# Fitting a nanobody to a TNase-like domain

A tryptophan, with its broad indole ring, is the most distinctive residue of the site considered here. It lies in a loop of the target, a TNase-like domain-containing protein from Alphaproteobacteria, and the binder is a nanobody (VHH). All structures and binding changes described below come from computation, and none has been measured.

Target sequence, possibly one domain of the protein: MCTALFLAIFLSGGPATTTAAVGIDPNRASFGICFGPDRYSCVVDGDTIWFEGRKIRIADINTPEISSPGCAAEERLGQQAKVRLQALLNQGAFSLQSIDRDQDQYGRDLRIITRDGHSLGETLVAEGLAERWQGYRRNWC

Starting nanobody: QLQLVESGGGLVQAGGSMRLSCAASRNIIPLVMGWHRQAPGKQRELVAKILISSTDYADSVKGRFTISRDNTKNTVYLQMNSLKVEDTAVYYCAARGLFSPPYYWGQGTQVTVSS

Computed backbone of the complex, before any changes:
């Protein structure tokens, strides 16, 4: 019984594919909840993350506010959206899709986050934790 | 630059069905893809649009037409059922970003519905 252990080790940890081709998602990270000033890959709230040191706004959705909620129900839904987005990101590889505007007025990268061609933002919408972005924010109260 | 090529048009009997395809030359996932149509002597009108899985339809085609996409093939489809003579038009595939009007158009494919 010959061990191919050495060859498997040699091939392990190869660079993630940079191809955003159909059916292949190149990005994977372990996402925590953001805390403090040192932010690399972490979740800020249900529509905002840090990934590899860049702040990303998820362009296809809005989620309830956590920092300045209009009511307790909005804050509760916002906390649920945050935790759910963290879980979705940690479930596997994903892609960051560029849109026709690279950054918003605050300097956040505008991206749609997908897995196997499906938007994670739309998963949050289907679960009642986000709404589709339409140029304004919904009242969650 | 993005190229869009429509196919699947032709002649069909009223009450019949037809499926149009729009093949894109590159990734369409972040784009709003749409079907528009222009009947003789009329202005071009939106028929259906899709972003990821979110769809929207003109009232005149709701319940009869279905837009869909296959991201592995960079292709958008328009399934047209219960066709009426009024559906006769040149059908155009279009693409746009979230913040802009359509800026990529296909060449169009003729759909003719006969009574």
């Amino acid at each position: 019984m010959c061990t191919a252990l050495f060859l498997a080790i040699f091939l392990s940890g190869g660079p993630a594919t940079t191809t955003a081709a159909v059916g292949i998602d190149p990005n994977r990270a372990s996402f925590g909840i953001c805390f403090g000033p040192d932010r690399y890959s972490c979740v800020v709230d249900g529509d905002t993350i840090w990934f590899e040191g860049r702040k990303i706004r998820i362009a296809d959705i809005n989620t309830p506010e956590i920092s300045s909620p209009g009511c307790a129900a909005e804050e509760r839904l916002g906390q649920q959206a945050k935790v759910r987005l963290q879980a979705l990101l940690n479930q596997g590889a994903f892609s960051l899709q560029s849109i026709d505007r690279d950054q918003d007025q605050y300097g956040r990268d505008l991206r749609i986050i997908t897995r196997d061609g499906h938007s994670l933002g739309e998963t949050l919408v289907a679960e009642g934790l986000a709404e589709r972005w339409q140029g304004y924010r919904r009242n969650w109260c | 630059q993005l190229q869009l090529v429509e196919s699947g048009g032709g002649l069909v009997q009223a009450g019949g069905s037809m499926r149009l395809s729009c093949a894109a030359s590159r990734n369409i996932i972040p784009l709003v893809m749409g079907w528009h149509r222009q009947a003789p002597g009329k202005q071009r009108e939106l028929v259906a649009k899709i972003l990821i899985s979110s769809t929207d339809y003109a009232d005149s085609v709701k319940g009869r037409f279905t837009i869909s996409r296959d991201n592995t093939k960079n292709t958008v489809y328009l399934q047209m059922n219960s066709l009426k003579v009024e559906d006769t038009a040149v059908y155009y595939c279009a693409a746009r970003g979230l913040f802009s009007p359509p800026y990529y158009w296909g060449q169009g494919t003729q759909v003719t519905v006969s009574s």

Numbering runs sequentially along each chain, without an antibody numbering scheme. At the start, binder Asn27, Ile29 and Pro30 in the CDR1 loop lie along target Gln97 and Ile99. CDR2 meets target Glu122 and Arg132. In CDR3, binder Leu98 and Phe99 form backbone hydrogen bonds to target Asp100, and Phe99 also touches the target's tryptophan, Trp133. Each trial modifies the incumbent, the best design so far, and is compared with it.

## Trial 1: Phe99Met

Phe99Met in CDR3 is expected to make little difference. Methionine keeps the ring's contacts with target Ile99, Asp100 and Trp133, along with the backbone hydrogen bond, but loses target Arg101. A long, flexible hydrophobic chain can apparently cover much the same surface. The incumbent keeps Phe99.

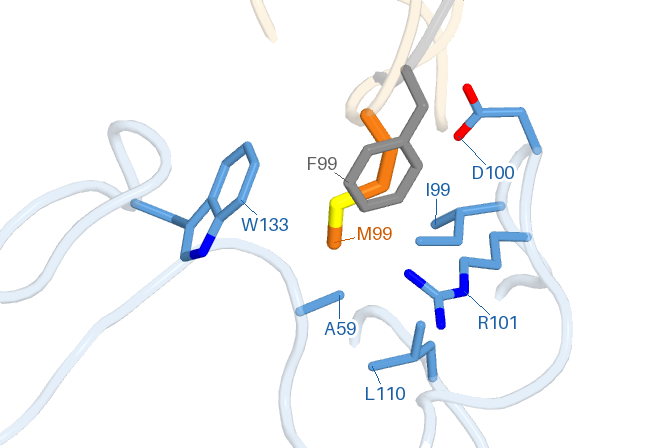
Phe99Met, with the old side chain in gray, the new one in orange, and target residues including Ile99, Asp100, Arg101 and Trp133 in blue. Here and below, any dashes link polar atoms that lie close in one sampled model; only those that persist from model to model count as bonds in the text.

## Trial 2: Gly97Pro

The CDR3 substitution Gly97Pro is expected to hurt. Glycine only grazes target Asp100, and the proline variant cannot be placed reliably, so contacts do not explain the result. Proline restricts the backbone, which may distort the neighbouring stretch of loop. Binder Gly97 stays.

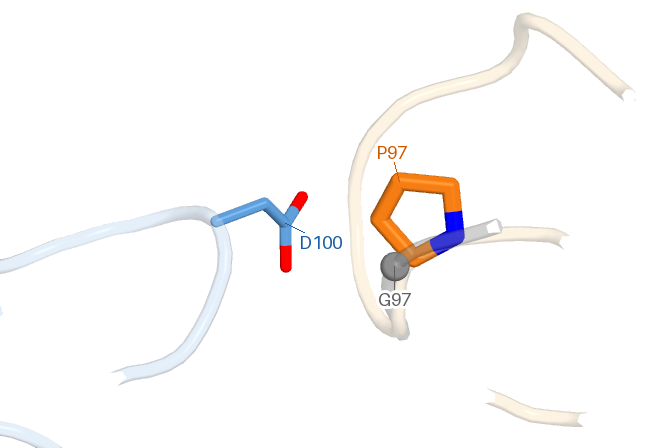
Gly97Pro beside target Asp100.

## Trial 3: Leu98Phe

Leu98Phe, also in CDR3, is expected to help. Leucine offers only its backbone hydrogen bond to target Asp100. Phenylalanine keeps that bond and settles against target Ala59, Asp60, Ile99 and Trp133, suggesting that the larger, flat ring fills space leucine leaves empty. This variant becomes the incumbent.

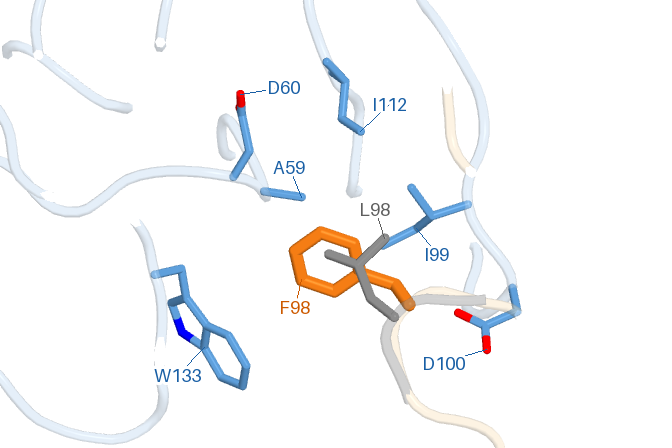
Leu98Phe among target Ala59, Asp60, Ile99, Asp100 and Trp133.

## Trial 4: Ser54Gly

In CDR2, Ser54Gly is expected to hurt. Serine rests against target Arg132, which glycine hardly reaches. Binder Ile52 trades target Glu122 for Ser119, while binder Ser53 loses a hydrogen bond to Glu122 and engages target Asp60. Glycine's extra backbone freedom may let the loop drift into a poorer arrangement. Ser54 is retained.

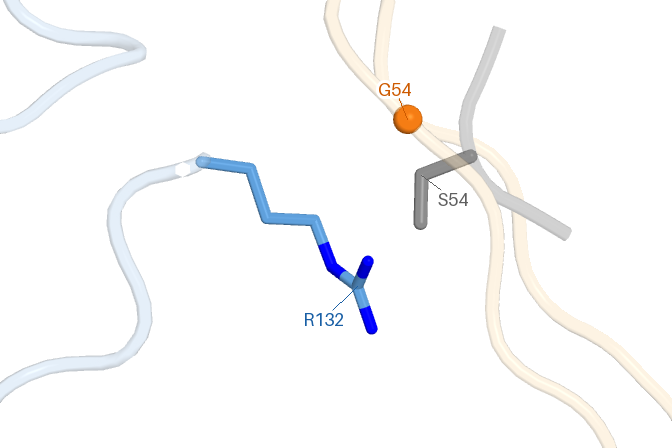
Ser54Gly next to target Arg132.

## Trial 5: Ile29Arg and Phe99Leu

Together, Ile29Arg in CDR1 and Phe99Leu in CDR3 are expected to hurt greatly. Arginine gives up most of isoleucine's contact with target Gln97. Leucine still meets target Ile99, Arg101 and Trp133 and keeps the backbone bond, but no longer lies against target Asp100 or Leu110.

The nanobody also shifts. Binder Asn27 loses its hydrogen bond to target Gln97, and binder Ile52 and Ser53 lose contacts with target Glu122 as CDR2 forms others. This trial cannot divide the blame between the substitutions, and neither is kept.

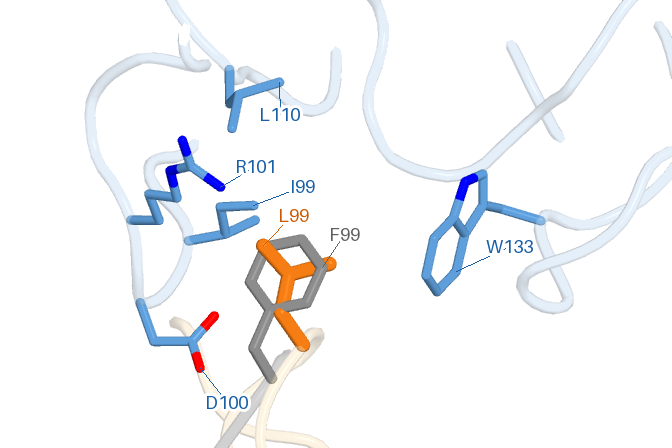
Phe99Leu with target Ile99, Asp100, Arg101, Leu110 and Trp133.

## Trial 6: Ile29Thr

Ile29Thr is expected to hurt badly. Threonine is branched like isoleucine but smaller and more polar, and it scarcely meets target Gln97. The nanobody moves, losing the Asn27 hydrogen bond and the same contacts with target Glu122, while CDR2 picks up target Ile112, Gln97 and Gly117. Hydrophobic bulk at binder position 29 may help seat the whole domain. The incumbent is unchanged.

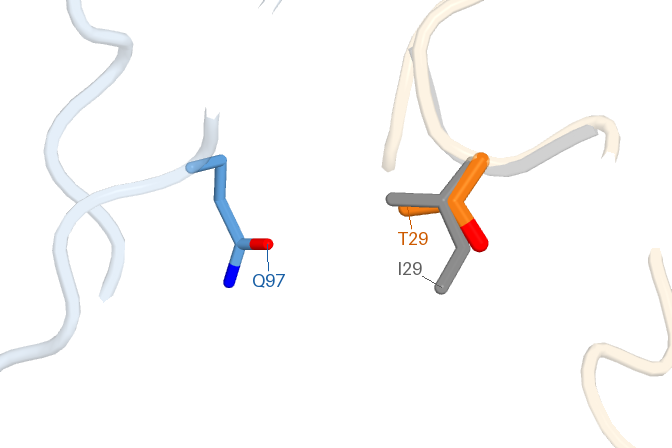
Ile29Thr near target Gln97, with the old binder laid onto the new pose.

## Trial 7: Phe99Asp

Phe99Asp is expected to hurt. Aspartate keeps the backbone bond to target Asp100 and forms a salt bridge with target Arg101, but forfeits the ring's packing across target Ile99, Asp100, Arg101, Leu110 and Trp133. Charged groups must shed water to pair, and this pair probably cannot repay the lost nonpolar contact. Binder Phe99 remains.

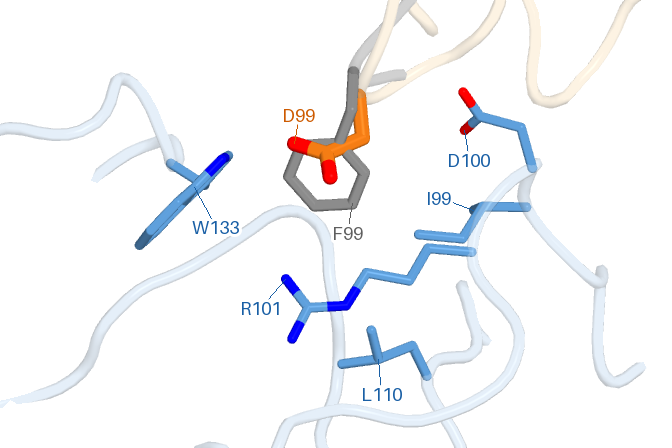
Phe99Asp facing target Arg101, with Ile99, Asp100, Leu110 and Trp133 also drawn.

## Trial 8: Ile29Phe and Pro30Thr

The CDR1 pair Ile29Phe and Pro30Thr is expected to help. Phenylalanine rests on target Gln97 as isoleucine does, and threonine joins it there, whereas proline lies against target Ile99. The nanobody repositions: binder Ile52 meets target Thr114, and binder Ser53 touches target His118 and hydrogen-bonds to the backbone of target Ser119.

The Asn27 hydrogen bond and the Glu122 contacts lost in trials 5 and 6 disappear here too, so they seem replaceable. The gain could come from the ring, from releasing proline's constraint, or from the new fit of CDR2. Both substitutions enter the incumbent, and neither can be credited alone.

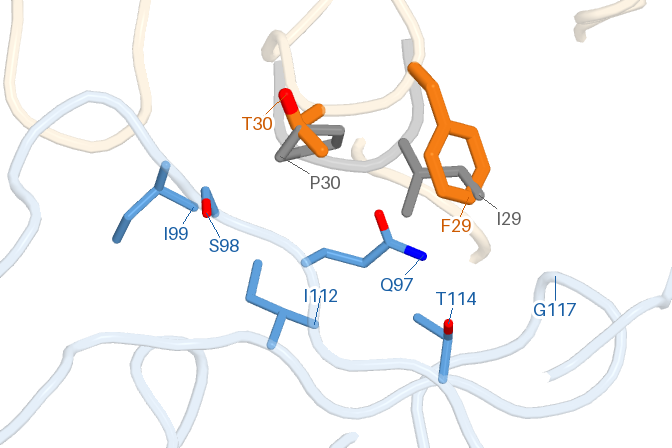
Ile29Phe and Pro30Thr with target Gln97, Ile99, Thr114 and Gly117.

## Trial 9: Ser53Arg

Ser53Arg in CDR2 is expected to hurt. Arginine stays against target His118 and hydrogen-bonds to it, but serine's bond to the target Ser119 backbone is gone. Target Thr114 loses binder Ile52 and gains binder Phe29, and binder Ser100 bonds to target Asp100. The short hydroxyl side chain probably allows a closer fit than arginine does. Ser53 stays.

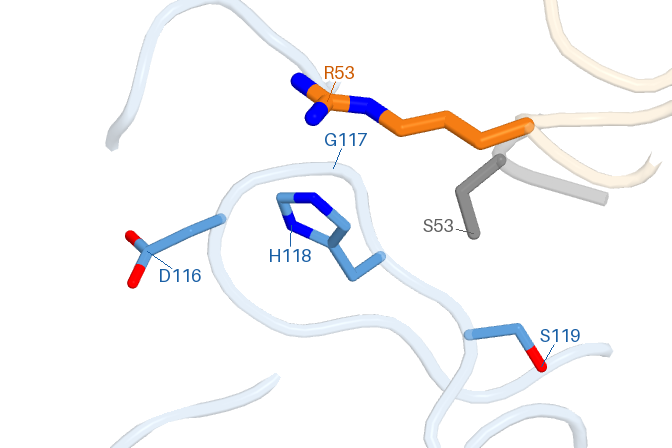
Ser53Arg beside target Asp116, Gly117, His118 and Ser119.

## Trial 10: Ser54Ala

At the next CDR2 position, Ser54Ala is expected to help. In the current pose, serine touches target Glu122 and hydrogen-bonds to it and to target Arg132. Alanine keeps only the packing against Glu122, so the contacts alone do not explain the gain. Perhaps the bonds fail to offset the cost of stripping water from the hydroxyl. Ala54 joins the incumbent.

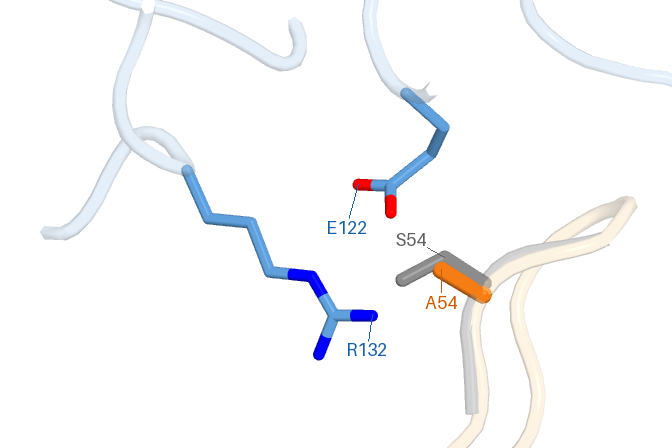
Ser54Ala with target Glu122 and Arg132.

## Trial 11: Ala54Gly

Ala54Gly is expected to hurt severely. Without the methyl group, contact with target Glu122 gives way to a faint brush with target Arg132. Binder Thr55 loses its backbone hydrogen bond to Arg132, and binder Phe98 parts from target Trp133. Read alongside trial 4, this suggests that a small side chain steadies CDR2 in a way glycine cannot. Ala54 is kept.

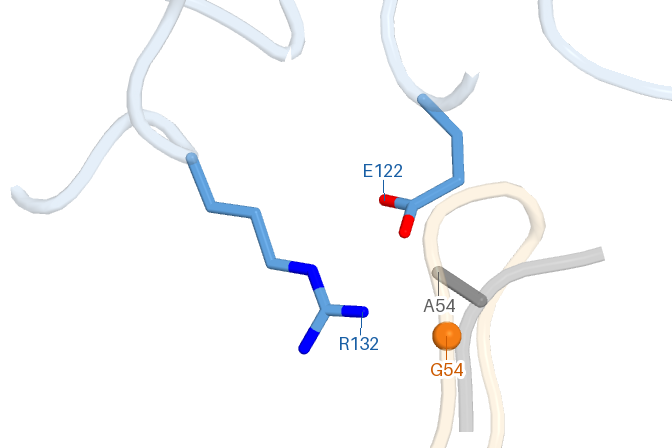
Ala54Gly near target Glu122 and Arg132.

## Trial 12: Phe98Trp and Phe99His

Combining Phe98Trp and Phe99His in CDR3 is expected to hurt a great deal. The incumbent's phenylalanines both lie against target Ile99 and Trp133, but the variant has no dependable placement to compare. Tryptophan may be too large, or histidine too polar, and the trial cannot separate these possibilities. Both phenylalanines remain.

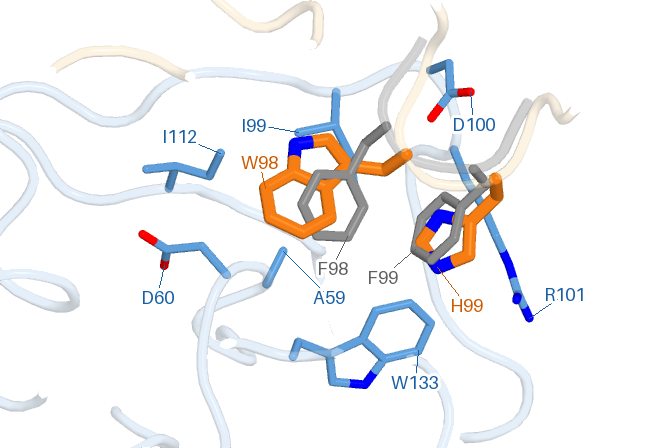
Phe98Trp and Phe99His with target Asp60, Ile99, Asp100, Arg101 and Trp133.

## Trial 13: Phe98Leu

Phe98Leu, which restores the starting residue, is expected to hurt. Leucine keeps the backbone bond to target Asp100 and touches target Ala59, but misses target Asp60, Ile99 and Trp133. Binder Phe99 also loses target Leu110, hinting that one ring helps position the other. The preference from trial 3 thus survives the changes in CDR1 and CDR2, and Phe98 stays.

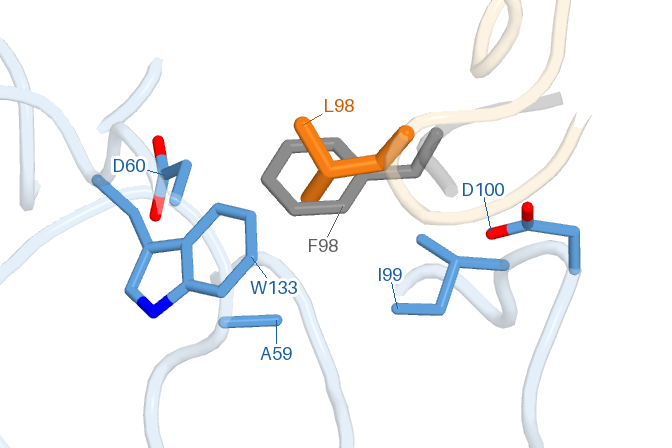
Phe98Leu among target Ala59, Asp60, Ile99, Asp100 and Trp133.

## Trial 14: Phe98Tyr and Phe99Leu

Phe98Tyr with Phe99Leu is expected to hurt. Tyrosine still meets target Ile99 and Trp133, and exchanges contact with target Asp60 for Ala59, whose backbone it hydrogen-bonds. Leucine again loses packing against target Asp100 and Leu110, although the backbone bonds to Asp100 persist. The smaller leucine or the added hydroxyl could be responsible, since neither is tested alone. The incumbent stands.

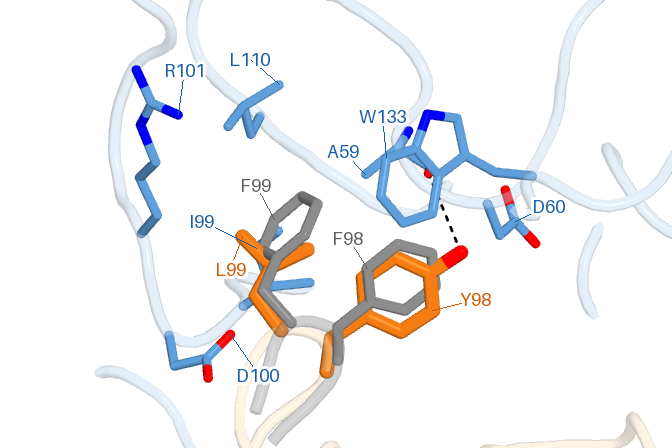
Phe98Tyr and Phe99Leu with target Ala59, Asp60, Ile99, Asp100, Leu110 and Trp133.

## Trial 15: Phe98Ser

Phe98Ser is expected to hurt sharply. It removes the ring that lies against target Asp60, Ile99 and Trp133, and the variant's position on the target is too uncertain to describe. A small polar residue presumably fills this space even less well than leucine. Phe98 is retained.

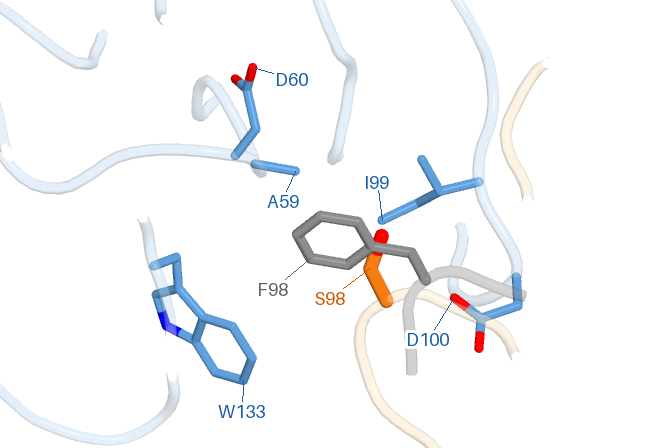
Phe98Ser with target Ala59, Asp60, Ile99, Asp100 and Trp133.

## Trial 16: Asn27Asp

Asn27Asp in CDR1 is expected neither to help nor to hurt. Having lost its bond to target Gln97 in trial 8, asparagine has no lasting partner on the target, and aspartate finds none either. The added charge probably falls outside the interface. The incumbent keeps Asn27.

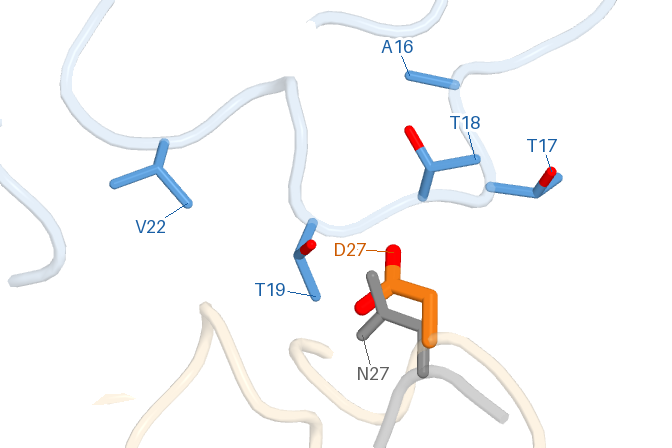
Asn27Asp with target Ala16, Thr17, Thr18, Thr19 and Val22.

## Trial 17: Phe29Arg

The CDR1 substitution Phe29Arg is expected to hurt. Phenylalanine lies against target Gln97 and Gly117, whereas arginine only skims Gln97. A ring can cover the flat amide and methylene groups of a glutamine, while a flexible, charged chain may prefer to stay in water. Phe29 remains.

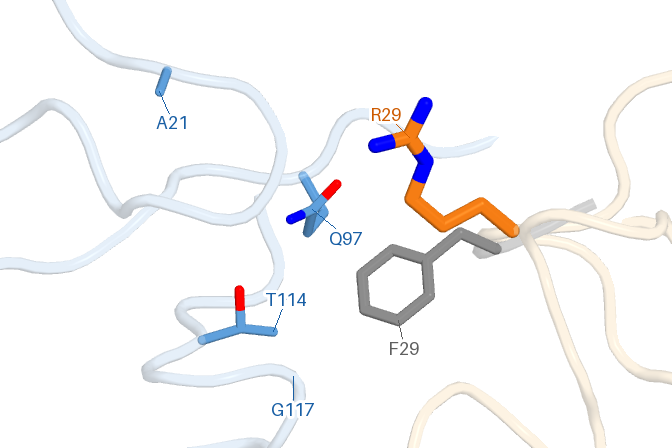
Phe29Arg near target Gln97, Thr114 and Gly117.

## The resulting design

The best design overall is the incumbent from trial 10, carrying Ile29Phe, Pro30Thr, Ser54Ala and Leu98Phe. It is predicted to bind far better than the starting nanobody, with moderate confidence in the modelled interface.

Final nanobody: QLQLVESGGGLVQAGGSMRLSCAASRNIFTLVMGWHRQAPGKQRELVAKILISATDYADSVKGRFTISRDNTKNTVYLQMNSLKVEDTAVYYCAARGFFSPPYYWGQGTQVTVSS

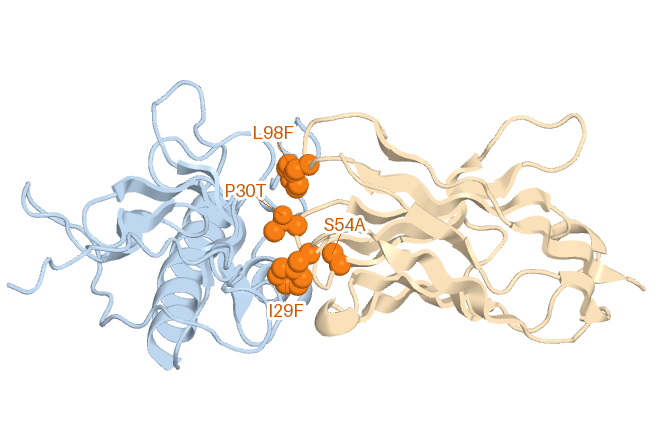
The whole final complex, with the target in pale blue, the binder in pale orange, and the side chains that differ from the start as orange spheres.

## What this target wants from a binder

The predictions favor adjacent phenylalanines at binder positions 98 and 99, covering target Ile99 and Trp133 while their backbone bonds to target Asp100. At position 98, phenylalanine outperforms leucine and does far better than serine. Position 99 appears to need a sizeable hydrophobic side chain: methionine serves about equally well, but aspartate falls short despite its salt bridge.

In CDR1, they favor hydrophobic bulk at position 29 against target Gln97, with Phe29 and Thr30 together the best combination tried. In CDR2, binder Leu51 and Ile52 cover target Ile112, and Thr55 bonds through its backbone to target Arg132, though these positions are never varied. Between them, small side chains fare best, with serine at 53 reaching the target Ser119 backbone and alanine at 54 resting on target Glu122.

The predictions argue against glycine at binder position 54, proline at 97, arginine at 29 or 53, and small polar residues at 29, 98 or 99. Across these trials, they generally favor close nonpolar packing over a new hydrogen bond or salt bridge gained at its expense.